Student: The target is mevalonate kinase from Lachnospiraceae: MAHMERIWGARSGHSREIVENVVQYLKEYPANYQGQVDTLLELLYQAFTEYNSDETPEFRKQVDPLDETLRSLVETDEEADEYMNIVFGLCTTYERQGYIEGIKVGARLMMELMEE

The starting design is a 93-residue minibinder: DDDDDELDEEIEELIEELIKVLIKFLAKKILRENGLDDDDDNYREARKEARRKNFRPIFRYRDNLRYQAKNSDKKELIEELRRRIERIEEKID

This is the structural model for those sequences.
Amino acid sequence: MAHMERIWGARSGHSREIVENVVQYLKEYPANYQGQVDTLLELLYQAFTEYNSDETPEFRKQVDPLDETLRSLVETDEEADEYMNIVFGLCTTYERQGYIEGIKVGARLMMELMEE
Amino acid sequence: DDDDDELDEEIEELIEELIKVLIKFLAKKILRENGLDDDDDNYREARKEARRKNFRPIFRYRDNLRYQAKNSDKKELIEELRRRIERIEEKID
Repeated sequence: MAHMERIWGARSGHSREIVENVVQYLKEYPANYQGQVDTLLELLYQAFTEYNSDETPEFRKQVDPLDETLRSLVETDEEADEYMNIVFGLCTTYERQGYIEGIKVGARLMMELMEE
Repeated sequence: DDDDDELDEEIEELIEELIKVLIKFLAKKILRENGLDDDDDNYREARKEARRKNFRPIFRYRDNLRYQAKNSDKKELIEELRRRIERIEEKID
């Protein structure tokens, strides 16, 4: 009991919360699932972004110095803001790719592990 | 064709502008909620915070708009994007 609870709680607590957030998102926005995205994995990513927006300290440690450096290299704050929007857009592009590919790889790994 | 390419470029530019005004709006909201005046230093830090804390829903919104552009009348979307930008700019003031 305690061993399973510890393993389950450490891994499943965050994963369970993510799943619960996705289910809540799908209940609130059923039209998005039916008409606005091409795949279920894309809909799951959209739900993930709605309910899991916390930044990590590691992300801030990289982003804040980059912002300061870019502001020092350009003439205006407007220019720096435009570049930072490009950076964050790229971050979300890679996050989406990682989220979707991670689910696919995880599913394939589970299928291979269940083979007899 | 050439006309579709011009409309696609305009849509992308408007989406980028909409993202910029959204961040400005969120930054002004941060200043008001913290009782800070909007001098240049405070406003700069608020824009940095708004972007850092909200980038996932902001760029999800961008991606949803790009999806809409594939599936809707492009001239109608351009006018809608212009109206959204104007509404947000009015709220910033």

What is the site like?

Tutor: It is mostly helical. The binder's second helix sets R44, R47 and R51 against an acidic patch around target D77 and D81, and lays F55 and F59 on target F88 and T92. All structures and outcomes here are computed estimates, and none has been measured.

Student: What happens with the binder swaps R51V/K53Y?

Tutor: Predicted affinity falls sharply against the start, our initial reference. Binder R51 forms a salt bridge with target D81, hydrogen-bonds to N85 and rests on M84 and F88, while binder K53 only grazes the surface. Valine lacks that charge and reach, a plausible cause, though the mutant cannot be placed reliably.

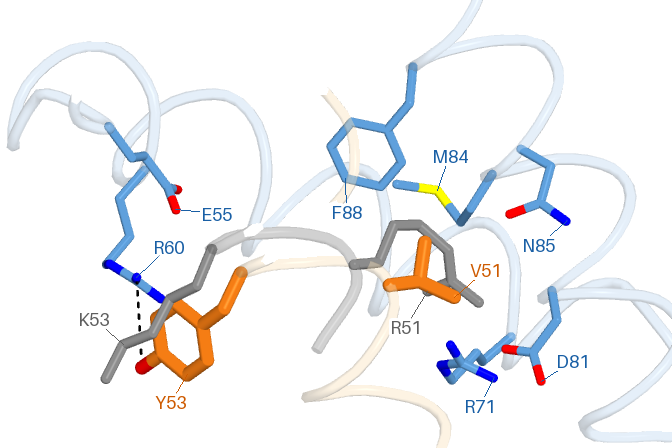
R51V/K53Y is shown near target E55, D81 and F88, with old side chains gray, new ones orange and target residues blue. The close-ups each come from a single predicted structure, whose polar contacts are dashed; the description keeps to bonds found in a majority of the models.

Student: And K48E/F55D/R56K/F59Y?

Tutor: The modelled interaction gets weaker, and the binder sits differently. Its residue 48 trades a salt bridge with target E68 for likely repulsion from D77. Aspartate 55 pairs with target R60 but lies near acidic E55 and D67. The added negative charge probably suits this surface poorly.

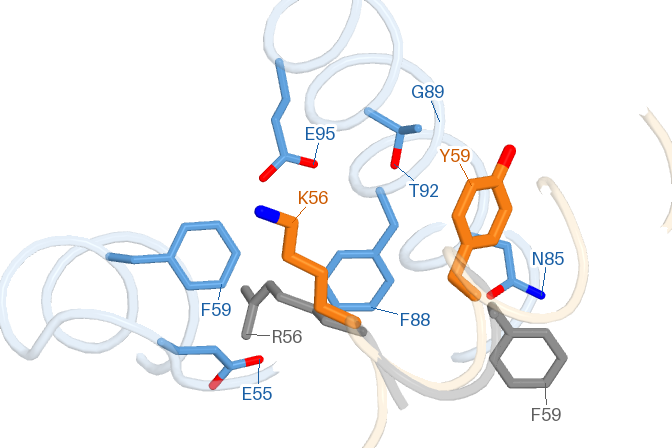
R56K/F59Y appears near target F88 and E95, with the old binder laid onto the new pose.

Student: What about L26Y/F59Y?

Tutor: Predicted affinity is about level, so the reference stays. Binder Y59 keeps the phenylalanine's packing and adds a hydrogen bond to the backbone of target N85, suggesting either ring fits. Binder residue 26 makes no lasting contact in either form.

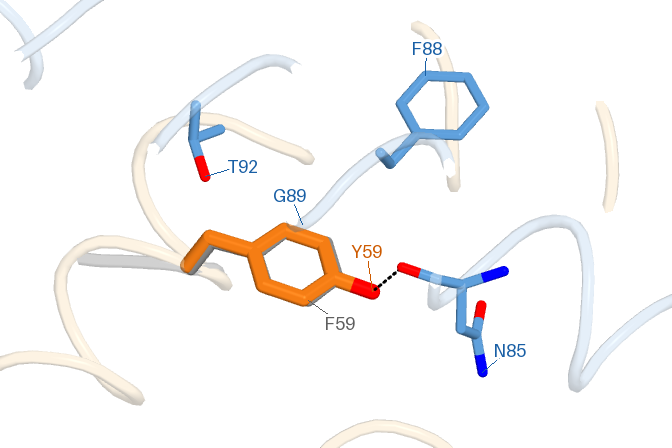
F59Y is shown beside target N85, F88, G89 and T92.

Student: How does R51H/K53R/F55D/F59H fare?

Tutor: It is strongly disfavored by the calculation, with no trustworthy placement. Binder R51, F55 and F59 all lean on target F88 in the reference, so replacing them together probably dismantles that cluster.

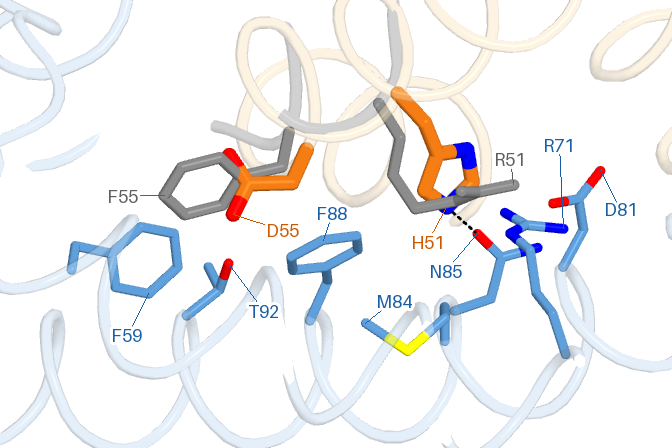
R51H/F55D is drawn with target D81, F88 and T92.

Student: And R44A/R52H/R62S/Y67N?

Tutor: The modelled interface deteriorates badly. The binder shifts, and its H52 hydrogen-bonds to target D64 and D67. However, R44A removes a salt bridge to target D77, and Y67N gives up packing on the target's G35 to V37 loop. Those losses may outweigh the new bonds.

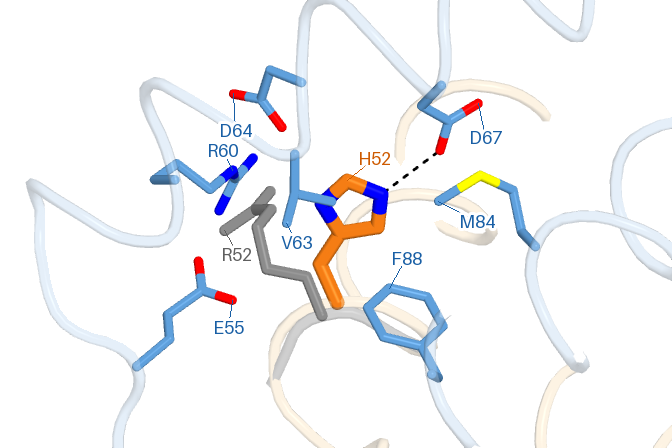
R52H appears among target E55, R60, D64 and D67.

Student: What does K20H/F55M do?

Tutor: The calculation shows no real preference, and the reference stands. Binder residue 20 exchanges salt bridges to target E78 and E82 for packing on D81 and E82. Methionine 55 still covers the target's F59, F88 and T92 and adds C91, so a flexible nonpolar chain seems acceptable there.

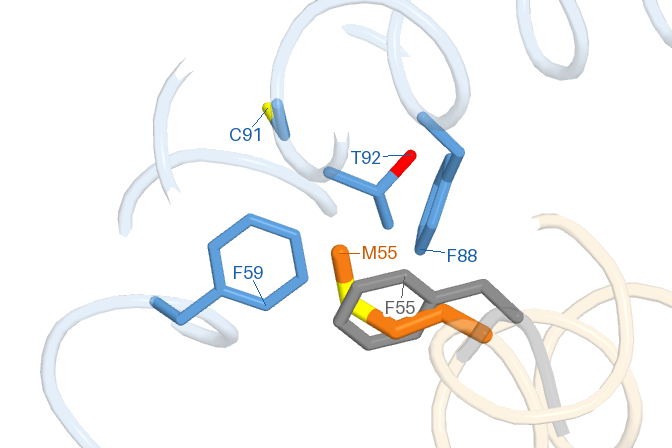
F55M is shown with target F59, F88, C91 and T92.

Student: What about R51T/R52D/R56H/F59Q?

Tutor: That gives a large predicted loss and no dependable pose. The replaced arginines form salt bridges with target D81, E55 and E95, respectively. Stripping positive charge from this face probably hurts, though the lost ring may matter too.

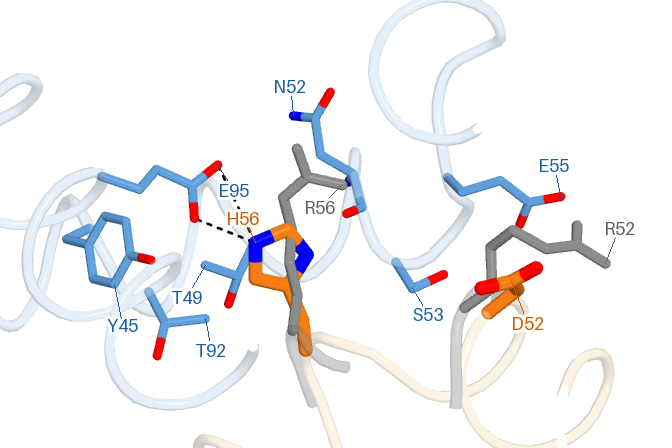
R52D/R56H is drawn near target T49, E55 and E95.

Student: And I19V/Y61E?

Tutor: Predicted affinity rises, making this mutant the reference. Binder residue 19 only brushes target N85 before and after, and residue 61 has no stable partner. Elsewhere, binder R62 gains hydrogen bonds to target T93 and the G89 backbone. The swapped residues' own contacts don't explain the gain.

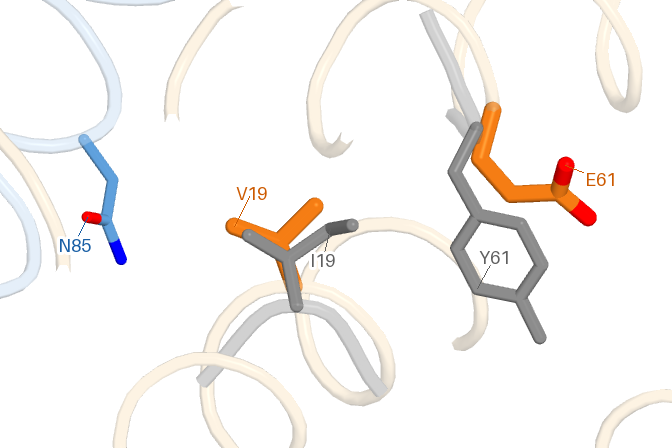
I19V/Y61E is shown with target N85.

Student: What comes of F25L/N54A/E61Y/R83E?

Tutor: The modelled interface improves, and these swaps carry forward. In a shifted pose, binder L25 meets target Y25, and the restored Y61 lies against target L26 and N32. The binder's L26, K29 and I30 also reach target V22, N21 and I18. This broader, largely nonpolar contact from the first helix may explain the gain, but no single swap can claim it.

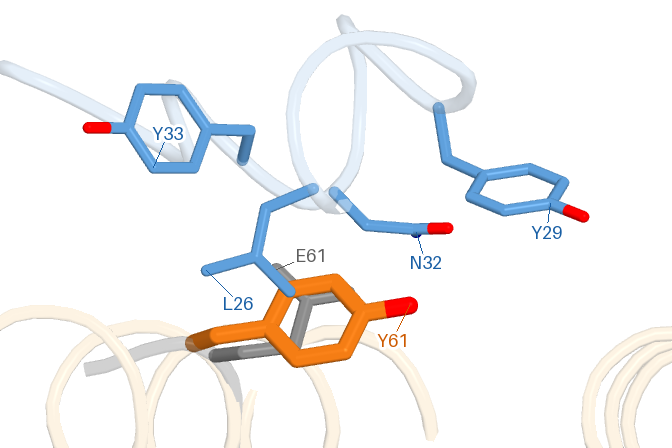
E61Y appears near target L26 and N32, with the old binder laid onto the new pose.

Student: How about L25V/K29P?

Tutor: Predicted affinity falls. Binder residues 25 and 29 lose their respective contacts with target Y25 and N21. Valine may be too short to reach, and proline tends to disrupt helices.

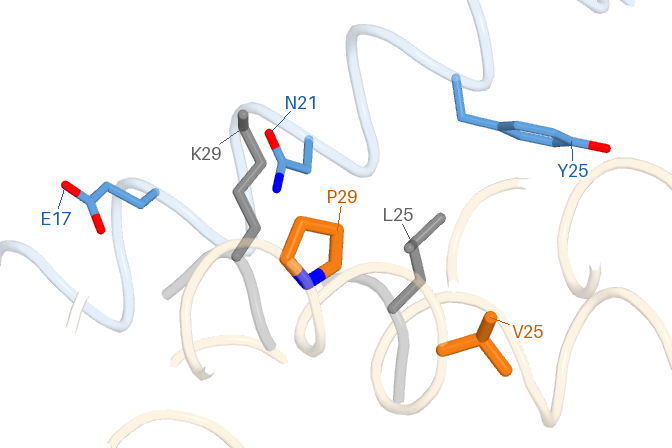
L25V/K29P is drawn beside target E17, N21 and Y25.

Student: And L25R/A54K/I58V/Q68F?

Tutor: The modelled interaction weakens. Binder residue 25 leaves target Y25, residue 58 leaves target V22, and phenylalanine cannot keep Q68's hydrogen bond to target N32. The pose shifts and more first-helix packing disappears, perhaps because long charged chains fit this nonpolar patch poorly.

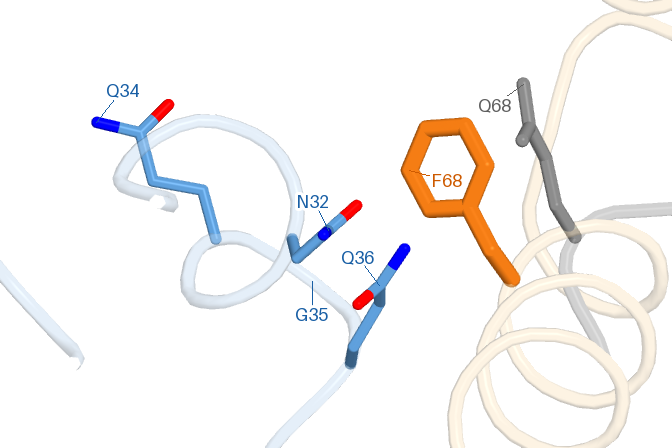
Q68F is shown near target N32 and Q36.

Student: What happens with K29E/R84K?

Tutor: It is favored by the calculation and becomes the reference. Where binder K29 simply touches target N21, glutamate accepts hydrogen bonds from N21 and Y25. On the binder's third helix, residue 84 trades target Y29 and N32 for hydrogen bonds to the backbone of L26 and P30. Either swap, or both, could be responsible.

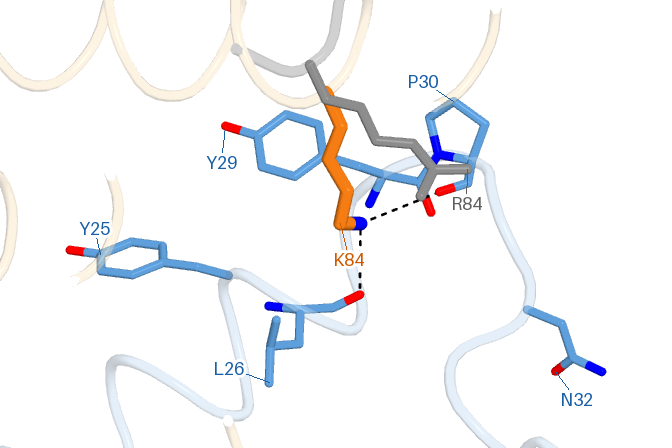
R84K appears with target L26, Y29, P30 and N32.

Student: And P57K/R87E?

Tutor: Predicted affinity drops steeply. Binder P57 nestles against target V22 and V23, whereas lysine reaches to the backbone of target T49 and E50. Binder residue 87 also loses target Y29. The new hydrogen bonds apparently cannot replace that packing.

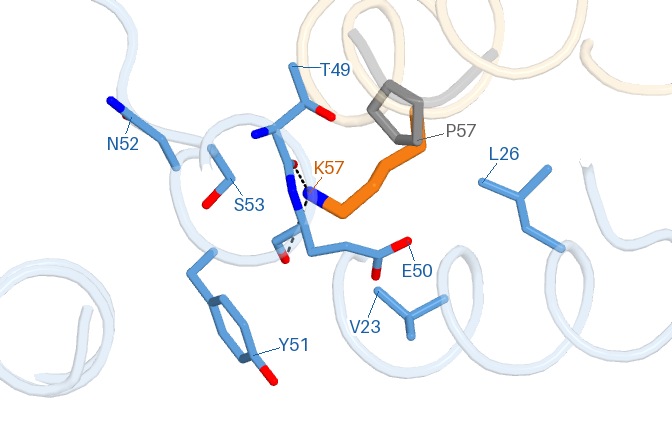
P57K is drawn near target V23, T49 and E50.

Student: What does N34E/R51W do?

Tutor: The modelled interaction gets much weaker. Tryptophan still covers target M84 and F88 and hydrogen-bonds to D81, but cannot form a salt bridge. Binder residue 34 loses target R11, and binder E29 loses its hydrogen bonds. Bulk may be no substitute for charge at position 51.

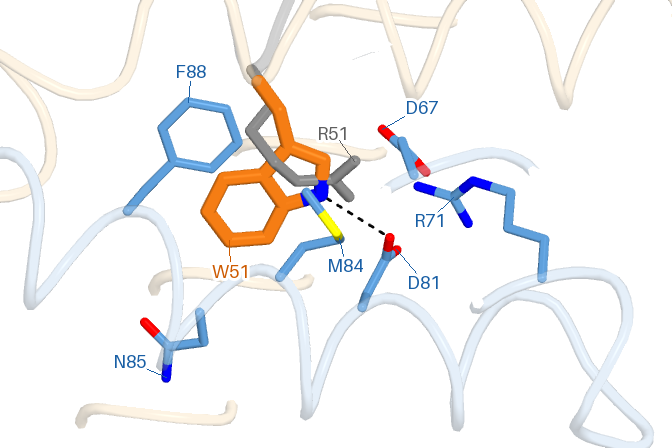
R51W is shown among target D81, M84, N85 and F88.

Student: How does N34D/L36F/K48M/E49D fare?

Tutor: It brings a large predicted loss. Binder loop residue 36 comes away from target W8, and D49 hydrogen-bonds to target S15 but sits near acidic E55. Binder residue 34 moves from target R11 to H14, and 48 from target D67 to D64. Lost packing and repulsion may both contribute.

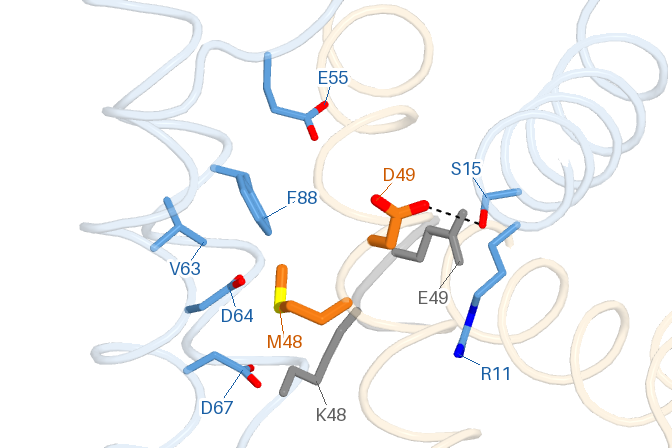
K48M/E49D appears near target S15, E55, D64 and D67.

Student: And N34T/R51N?

Tutor: The calculation strongly disfavors it. Asparagine hydrogen-bonds to target D81 but lacks arginine's salt bridge and packing. Binder residue 34 again loses target R11, and in the shifted pose binder K20 parts from target E78 and E82. The hold on the acidic patch seems to loosen.

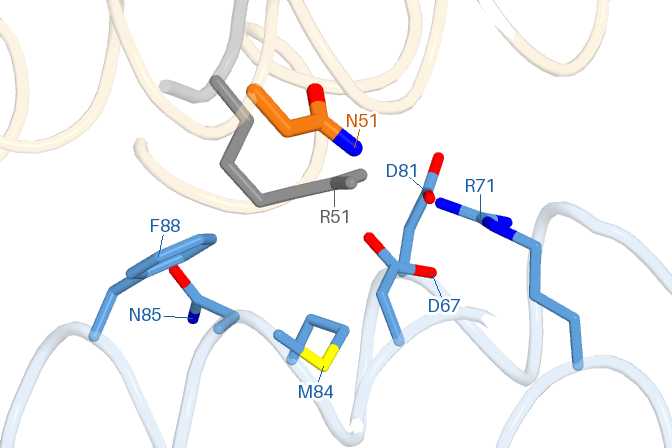
R51N is drawn with target D81, M84, N85 and F88.

Student: What about E83D/K84R?

Tutor: The modelled interface deteriorates. Binder residue 83 loses target P30, plausibly because aspartate is shorter. Residue 84 keeps a hydrogen bond to the backbone of target P30 but moves from L26 to Y29. Binder L26 and A54 also lose contacts with target I18 and V22, so even charge-preserving swaps can disturb the fit.

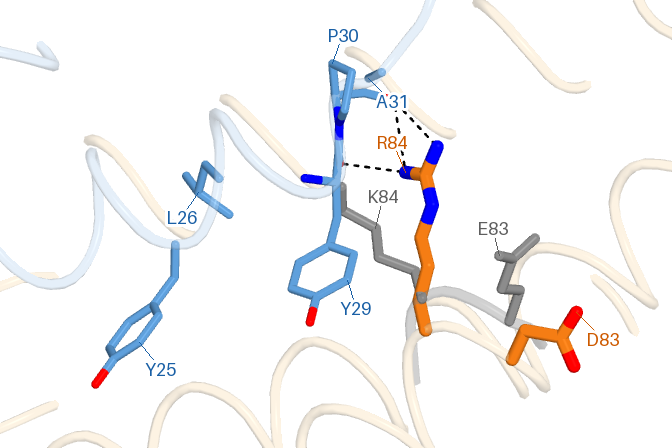
E83D/K84R is shown beside target L26, Y29 and P30.

Student: Which design is best overall?

Tutor: The one carrying I19V/F25L/K29E/N54A/R83E/R84K, with position 61 back to tyrosine. Its interface is confidently modelled, with a large predicted gain over the start: DDDDDELDEEIEELIEELVKVLIKLLAKEILRENGLDDDDDNYREARKEARRKAFRPIFRYRDNLRYQAKNSDKKELIEELREKIERIEEKID

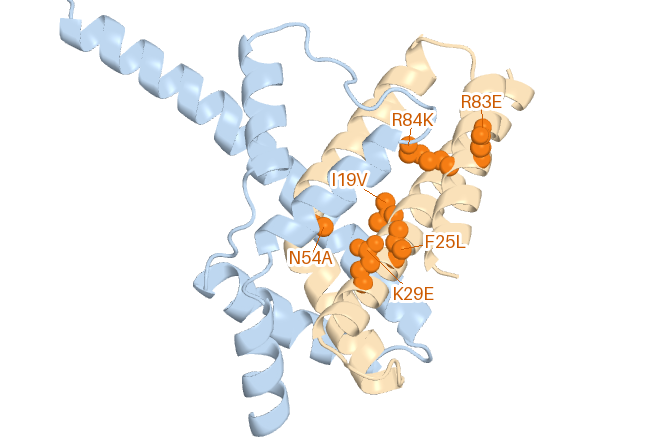
The final complex shows the target pale blue, the binder pale orange and side chains differing from the start as orange spheres.

Student: So what does this target want from a binder?

Tutor: The predictions favor long positive side chains at binder positions 20, 44, 47, 51, 52 and 56, facing the target's acids. Every mutant replacing R51 suffers a large predicted loss, although none changes it alone. Binder positions 55 and 59 suit sizeable, mostly nonpolar chains over target F88, with methionine and tyrosine, respectively, apparently tolerated.

They also favor nonpolar binder residues at 25, 26, 30, 54, 57 and 58 along the target's I18 to Y25 stretch, binder L36 against target W8, and hydrogen bonds from binder E29 and K84. The things to avoid appear to be acids facing acids, long charged chains in the nonpolar patch, proline in the first helix and losing binder N34's contact with target R11. Because the swaps come in groups, each preference remains an inference.